User: What is the target, and where does the binder sit on it?

Advisor: The target is a DNA/RNA-binding protein Alba-like domain-containing protein from Paramecium. The site centres on a helix bearing both hydrophobic and basic side chains, with a neighbouring strand and the C-terminal end at its edges. All structures and outcomes here come from computation, with each interface scored in a model and nothing measured in the laboratory.

User: Here is the target sequence: MDQKKKNPIDPKDKVFQLRGSAKPRTSYFVSKIFLKKFDEVEIHALGDAISGAVRCAETLQRQGLATIQKIETLTQQLENRQKVKIIVSLKVTPDGKRRINEEIKQ

And here is the starting minibinder, 78 residues long: SLSPAEEERLIQEILGIVRRALRENTDPLPEIKRIVRRLSKRAAYRALYKMVRVVTEAENAVPYLQMLPAIFEFIEDQ

A model of the two together, with the target as the first chain:
Amino acid sequence: MDQKKKNPIDPKDKVFQLRGSAKPRTSYFVSKIFLKKFDEVEIHALGDAISGAVRCAETLQRQGLATIQKIETLTQQLENRQKVKIIVSLKVTPDGKRRINEEIKQ
Amino acid sequence: SLSPAEEERLIQEILGIVRRALRENTDPLPEIKRIVRRLSKRAAYRALYKMVRVVTEAENAVPYLQMLPAIFEFIEDQ
Repeated sequence: MDQKKKNPIDPKDKVFQLRGSAKPRTSYFVSKIFLKKFDEVEIHALGDAISGAVRCAETLQRQGLATIQKIETLTQQLENRQKVKIIVSLKVTPDGKRRINEEIKQ
Repeated sequence: SLSPAEEERLIQEILGIVRRALRENTDPLPEIKRIVRRLSKRAAYRALYKMVRVVTEAENAVPYLQMLPAIFEFIEDQ
């Protein structure tokens, strides 16, 4: 138990890279884990995955679990083409934190 | 099929494996999957949510966050 100092939490740790193959239920599950651990989640998605990221964020907010703080869109340059990227930042609501913790206790 | 008591023992075994992996910085996923295969779907989800508590409450949780959705998908696909 001899810890002298802990590193600050890396901002990248709250990043959920959402892939185009991700099932909606899995994306929702992962987002809740990040909200529980960090009180926030930053969902990143490219191309075909963008609609899934928007759906996941909308579901979290509609259910009252989190509030969308920011939506960023940008173009990511690849070797021979460009892809659109979305970044959706969400913060857990007080009610959302309680509900997520209660769900996990069961 | 397993009895409720046998499933509870397996769930506790899974939690022990997760706690050891957190202490030793090892990958418990193959071992967890082998046990999860033996559980009913209901018991497997119960084990998963207990694992979520153990991992998210740990200081070194970050390397293990990806394990949780992998287990979720594994249960969903059974």

How do they meet?

Advisor: Binder helices 3 and 4 cover the target's F29, V30, I33, F38 and I104. Around this patch, the backbone of binder T56 and A58 hydrogen-bonds to target K37, while binder E76 and D77 form salt bridges with target R25 and K23. Each candidate is made from the best design so far, the parent, and compared with it.

User: What do F72W and D77E do in helix 4?

Advisor: The pair is predicted to impair binding severely. In the parent, binder F72 lies against target R25, T26 and F29, and D77 pairs with target K23. The candidate cannot be placed reliably, so its contacts are unknown. Tryptophan may be too bulky here, though the longer acid could also contribute.

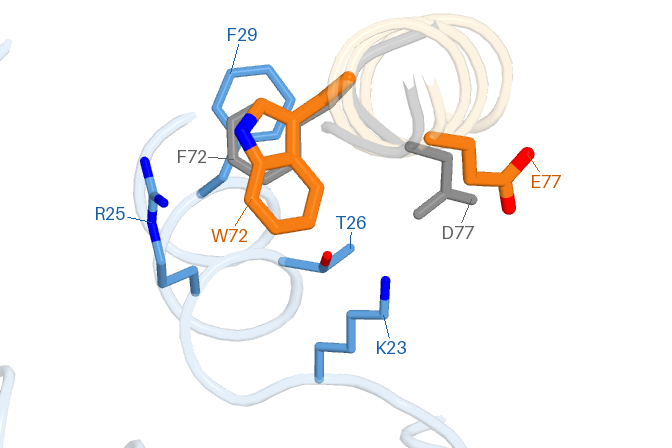
F72W and D77E are laid onto the parent's pose near target K23, R25, T26 and F29, with old side chains gray, new ones orange and target residues blue. Throughout, dashed lines are the polar contacts of just the one model drawn; only those that persist from model to model count as bonds in the text.

User: What about L65M with F72H?

Advisor: This candidate is superior by the score and becomes the parent. In helix 4, L65 rested on target F38, whereas the flexible methionine reaches target I33, F34 and K37. H72 keeps the ring's packing against target R25, T26 and F29 and adds a hydrogen bond to T26, which phenylalanine cannot make. Either mutation, or both, could account for the gain.

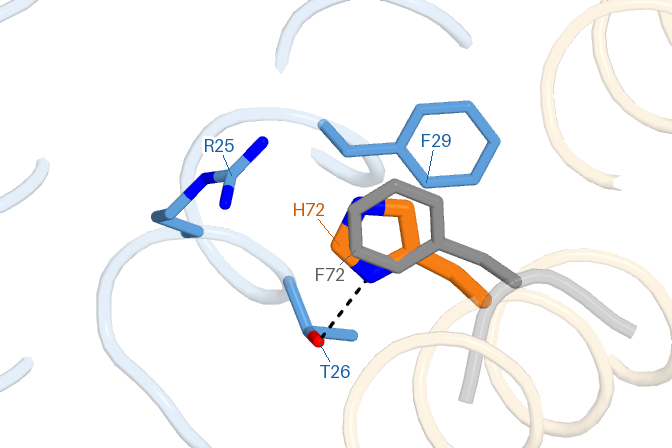
F72H is shown beside target R25, T26 and F29.

User: And H72Y together with E73L?

Advisor: By the score, that is far inferior. The parent's H72 and E73 both touch target T26, the histidine through a hydrogen bond as well, but the candidate has no dependable pose. Tyrosine may overfill the space, as suspected for tryptophan, although its effect cannot be separated from the leucine's.

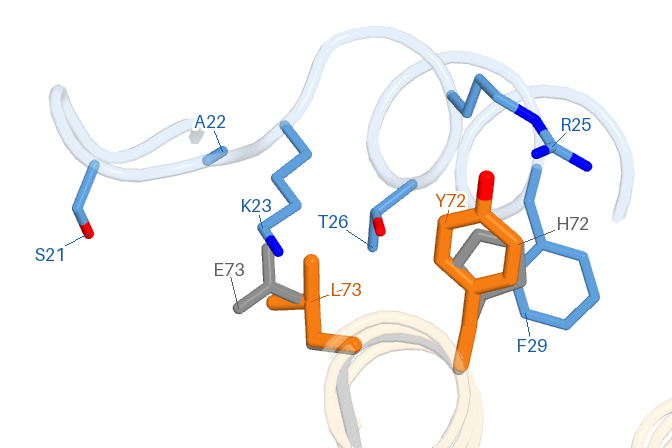
H72Y and E73L are overlaid on the parent's pose near target K23, R25, T26 and F29.

User: How do E59D and N60L fare, in the loop between helices 3 and 4?

Advisor: They are predicted to impair binding greatly. Neither original residue has a lasting contact with the target. Afterwards, D59 only grazes target K6 and L60 still has no partner, so the contacts do not explain the loss. A change in the loop's preferred shape is one possibility.

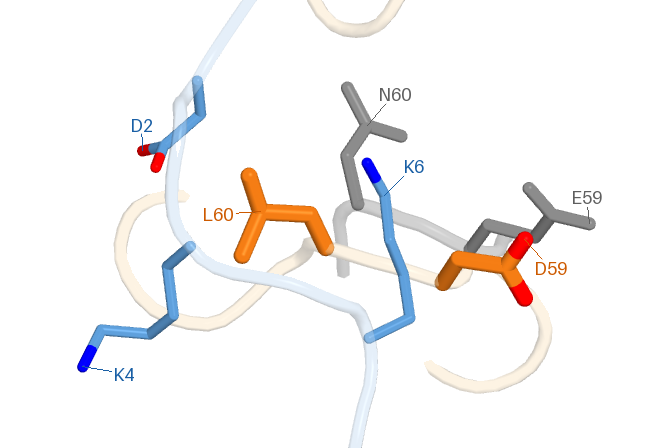
E59D and N60L appear with target D2, K4 and K6.

User: What does N60D do alone?

Advisor: It is inferior by the score, and the parent stays. Neither asparagine nor aspartate holds on to the target, and elsewhere binder E73 gains packing against target K23. Nothing there accounts for the decline, which suggests that this loop position matters indirectly.

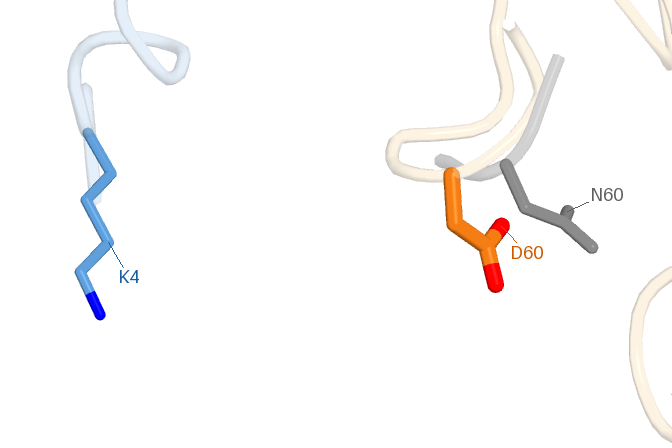
N60D is drawn with target K4.

User: What happens with P69G in helix 4?

Advisor: P69G is predicted to improve binding greatly, and it is carried forward. Proline packed against target V30, while glycine only brushes target T26, F29 and V30, and binder L68 loses its contact with target F29. Added packing is therefore not the explanation. Proline lacks the backbone NH that a helix uses for hydrogen bonding, and its ring takes up room, so removing it may let the helix settle more comfortably against the target.

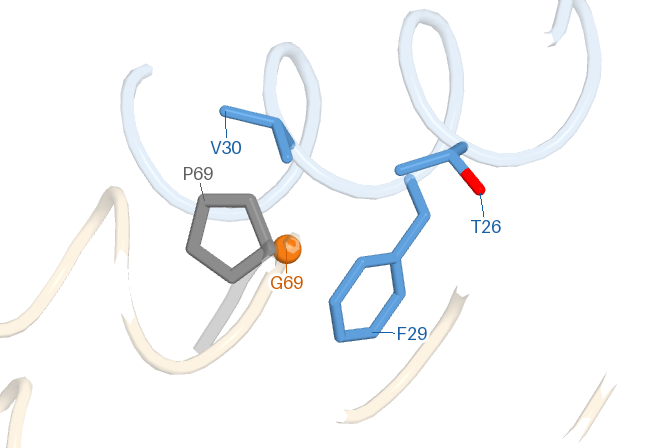
P69G is shown opposite target T26, F29 and V30.

User: How does H72S compare?

Advisor: It is far inferior by the score. Histidine provides packing on target R25, T26 and F29 plus the hydrogen bond to T26; with serine, no trustworthy arrangement emerges. Serine can hydrogen-bond too, but it is probably too short to replace the ring.

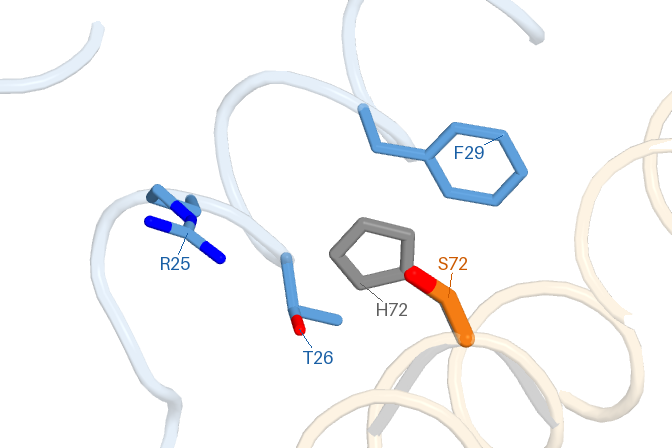
H72S is placed on the parent's pose by target R25, T26 and F29.

User: And A58K, in the loop?

Advisor: This mutation is predicted to impair binding sharply. The backbone of A58 hydrogen-bonds to target K37 in the parent, while the candidate's placement is uncertain. A plausible cause is repulsion between the new lysine and the target's lysine.

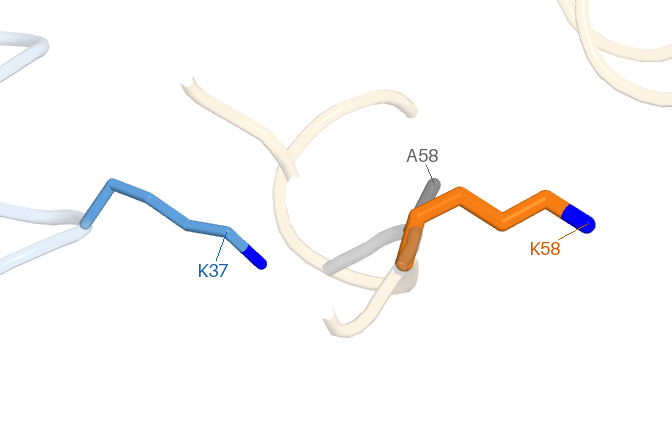
A58K is overlaid on the parent's pose next to target K37.

User: What comes of E73R with E76N?

Advisor: The candidate is far inferior by the score. In helix 4 of the parent, E73 hydrogen-bonds to the backbone of target K23 and touches T26, and E76 forms a salt bridge with target R25. The new contacts cannot be read with confidence. Removing two acids and adding a base probably suits this positively charged region poorly, though neither mutation is tested alone.

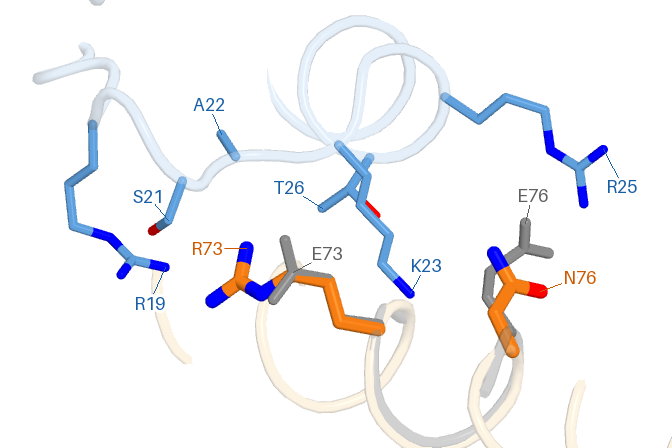
E73R and E76N are set onto the parent's pose near target K23, R25 and T26.

User: What about two tyrosines, T56Y and V62Y?

Advisor: Together they are predicted to impair binding heavily. In helix 3, Y56 keeps threonine's packing on target K36 and K37 and its backbone hydrogen bond to K37. In helix 4, Y62 still touches target D13, trades F38 for F34 and hydrogen-bonds to the backbone of target V15. However, binder A58 loses its bond to target K37. The added bulk of one or both rings may displace the loop.

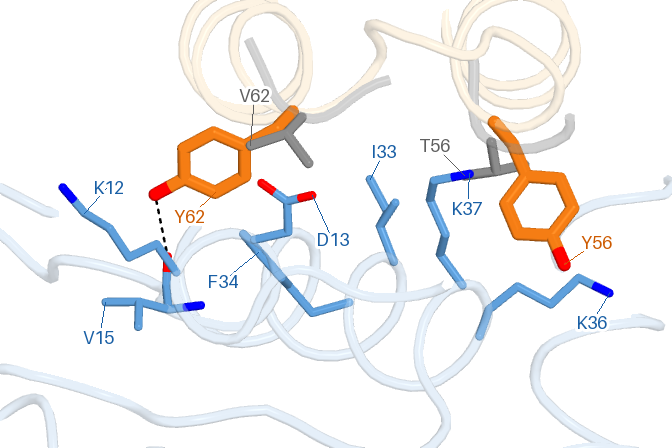
T56Y and V62Y are shown among target D13, V15, F34, K36 and K37.

User: What is the effect of G69H?

Advisor: By the score, G69H is far inferior. Glycine sits in light contact with target T26, F29 and V30, and histidine leaves the binder without a credible pose. Since glycine also outperforms proline, the likely reading is that there is little room for a side chain where these helices meet.

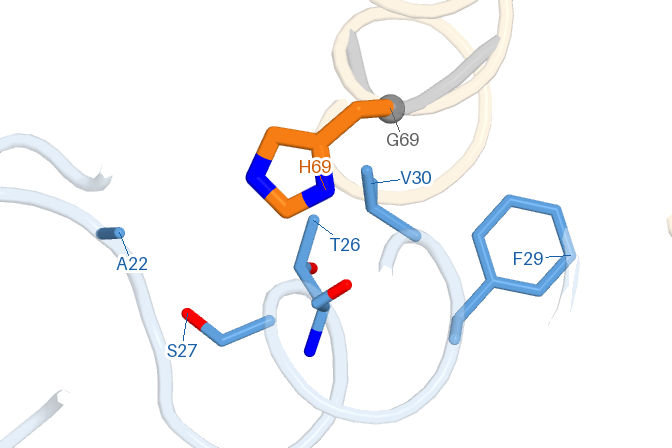
G69H is laid onto the parent's pose facing target T26, F29 and V30.

User: And Y49E combined with E73R?

Advisor: That combination is predicted to impair binding severely. Y49, in helix 3, packs against target F29, E103 and I104 and hydrogen-bonds to E103, while E73 contacts target K23 and T26. The candidate's binding mode is unresolved. Each mutation could bring like charges together, glutamate near target E103 and arginine near target K23, so either may be responsible.

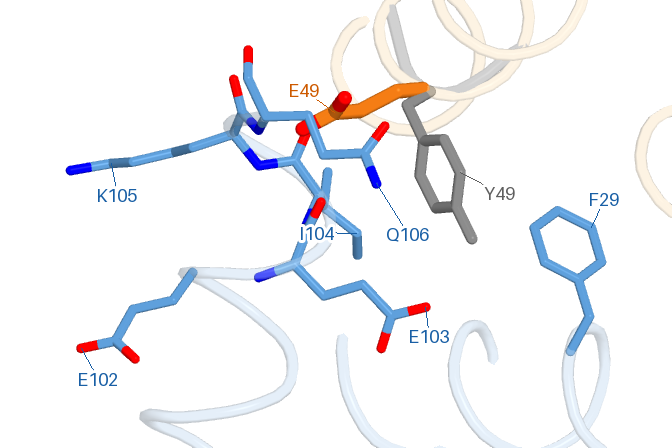
Y49E is superimposed on the parent's pose near target F29, E103 and I104.

User: How about Y49R with Q66Y?

Advisor: These are predicted to improve binding, and both enter the parent. R49 gives up tyrosine's contacts with target F29 and E103 but keeps I104, and it reaches target Q106, packing on it and hydrogen-bonding to its backbone. In helix 4, Q66 only skimmed target F16 and Q17. Y66 packs against target F16 and F34 and hydrogen-bonds to the backbone of V15 and Q17, a good match for an aromatic ring with a polar tip. Binder M65 also gains contact with target F38. How the benefit divides between the mutations is unknown.

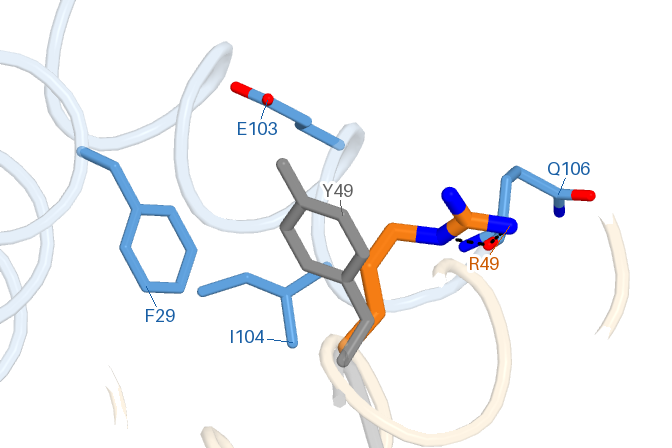
Y49R is drawn with target F29, E103, I104 and Q106.

User: What do V52A and E76G do?

Advisor: The score is about level, so the parent is kept. V52, in helix 3, touches target F29, I33 and I104, whereas alanine reaches only I104. G76 loses the salt bridge to target R25. Meanwhile, binder R49 picks up target E103, binder L68 shifts from target I33 to F29, and binder E73 bonds to the backbone of target K23. These adjustments may offset the losses.

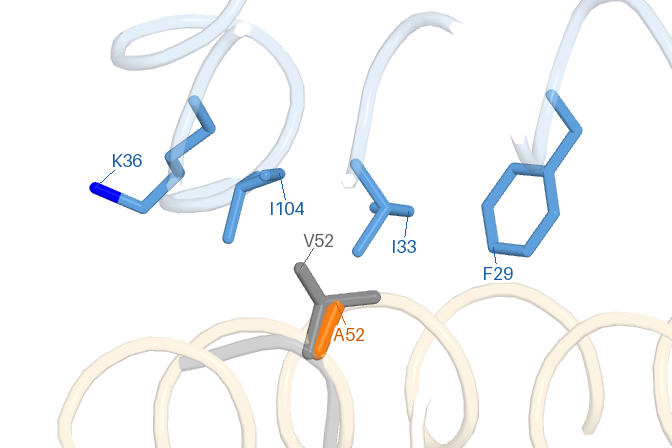
V52A is shown near target F29, I33, K36 and I104.

User: And R53M with E73D?

Advisor: Predicted binding is essentially unchanged, and neither is adopted. In helix 3, methionine rests on target I104 as arginine did, suggesting that this contact relies on the nonpolar part of the side chain. D73 exchanges glutamate's packing on target K23 for packing and a hydrogen bond with target T26.

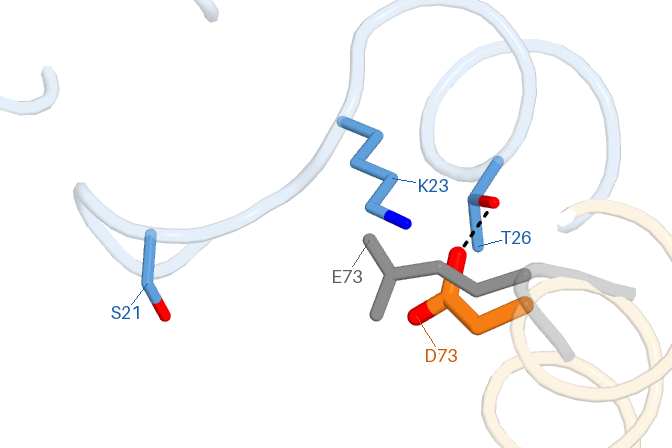
E73D appears beside target S21, K23 and T26.

User: What about A58M with E73A?

Advisor: The candidate is comparable by the score, and the parent stands. M58 preserves the backbone hydrogen bond to target K37, which hints that lysine's problem here was charge more than length. A73 makes only faint contact with target K23 and T26, where glutamate packed on K23, and binder E76 gains packing against target R25.

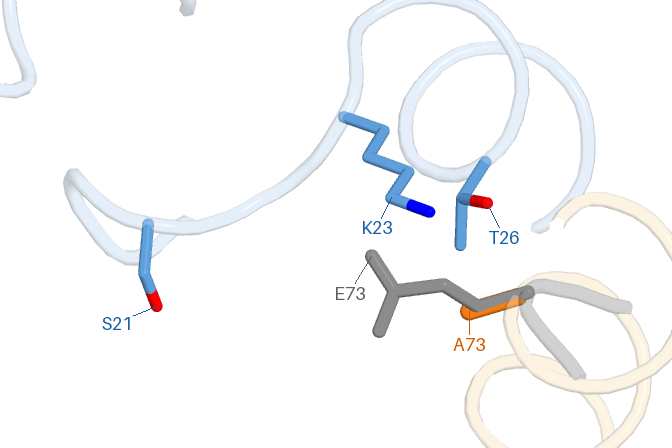
E73A is shown with target S21, K23 and T26.

User: Which design is best overall?

Advisor: The design carrying Y49R, L65M, Q66Y, P69G and F72H. It is far superior to the start by the score, and its interface is predicted with confidence.

Its sequence is: SLSPAEEERLIQEILGIVRRALRENTDPLPEIKRIVRRLSKRAAYRALRKMVRVVTEAENAVPYMYMLGAIHEFIEDQ

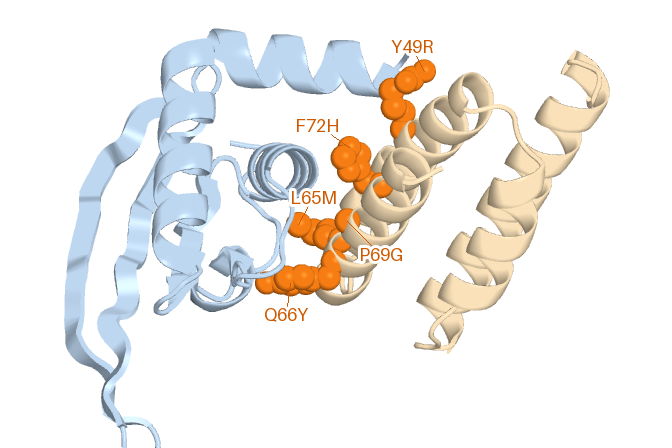
The whole final complex shows the target in pale blue and the binder in pale orange, with side chains that differ from the start as orange spheres.

User: What does this target want from a binder?

Advisor: The predictions favor nonpolar coverage of target F29, I33, F34, F38 and I104, supplied by binder L48, V52, V62, M65 and L68. The clearest single preferences are glycine at binder position 69 and a compact ring at 72, where histidine also bonds to target T26. At the edges, binder Y66 against the target strand and R49 at the target's C-terminus are favored as a pair.

They also favor keeping the backbone bonds from binder positions 56 and 58 to target K37, along with the loop's N60. Acids at binder positions 76 and 77 complement target R25 and K23, although 76, like 52, 53 and 73, tolerates some paired changes.

The things to avoid in the binder are proline or histidine at 69, serine at 72, lysine at 58 and aspartate at 60. With less certainty, because the evidence comes from pairs, the predictions also disfavor larger rings at 72, tyrosines at both 56 and 62, glutamate at 49 and arginine at 73.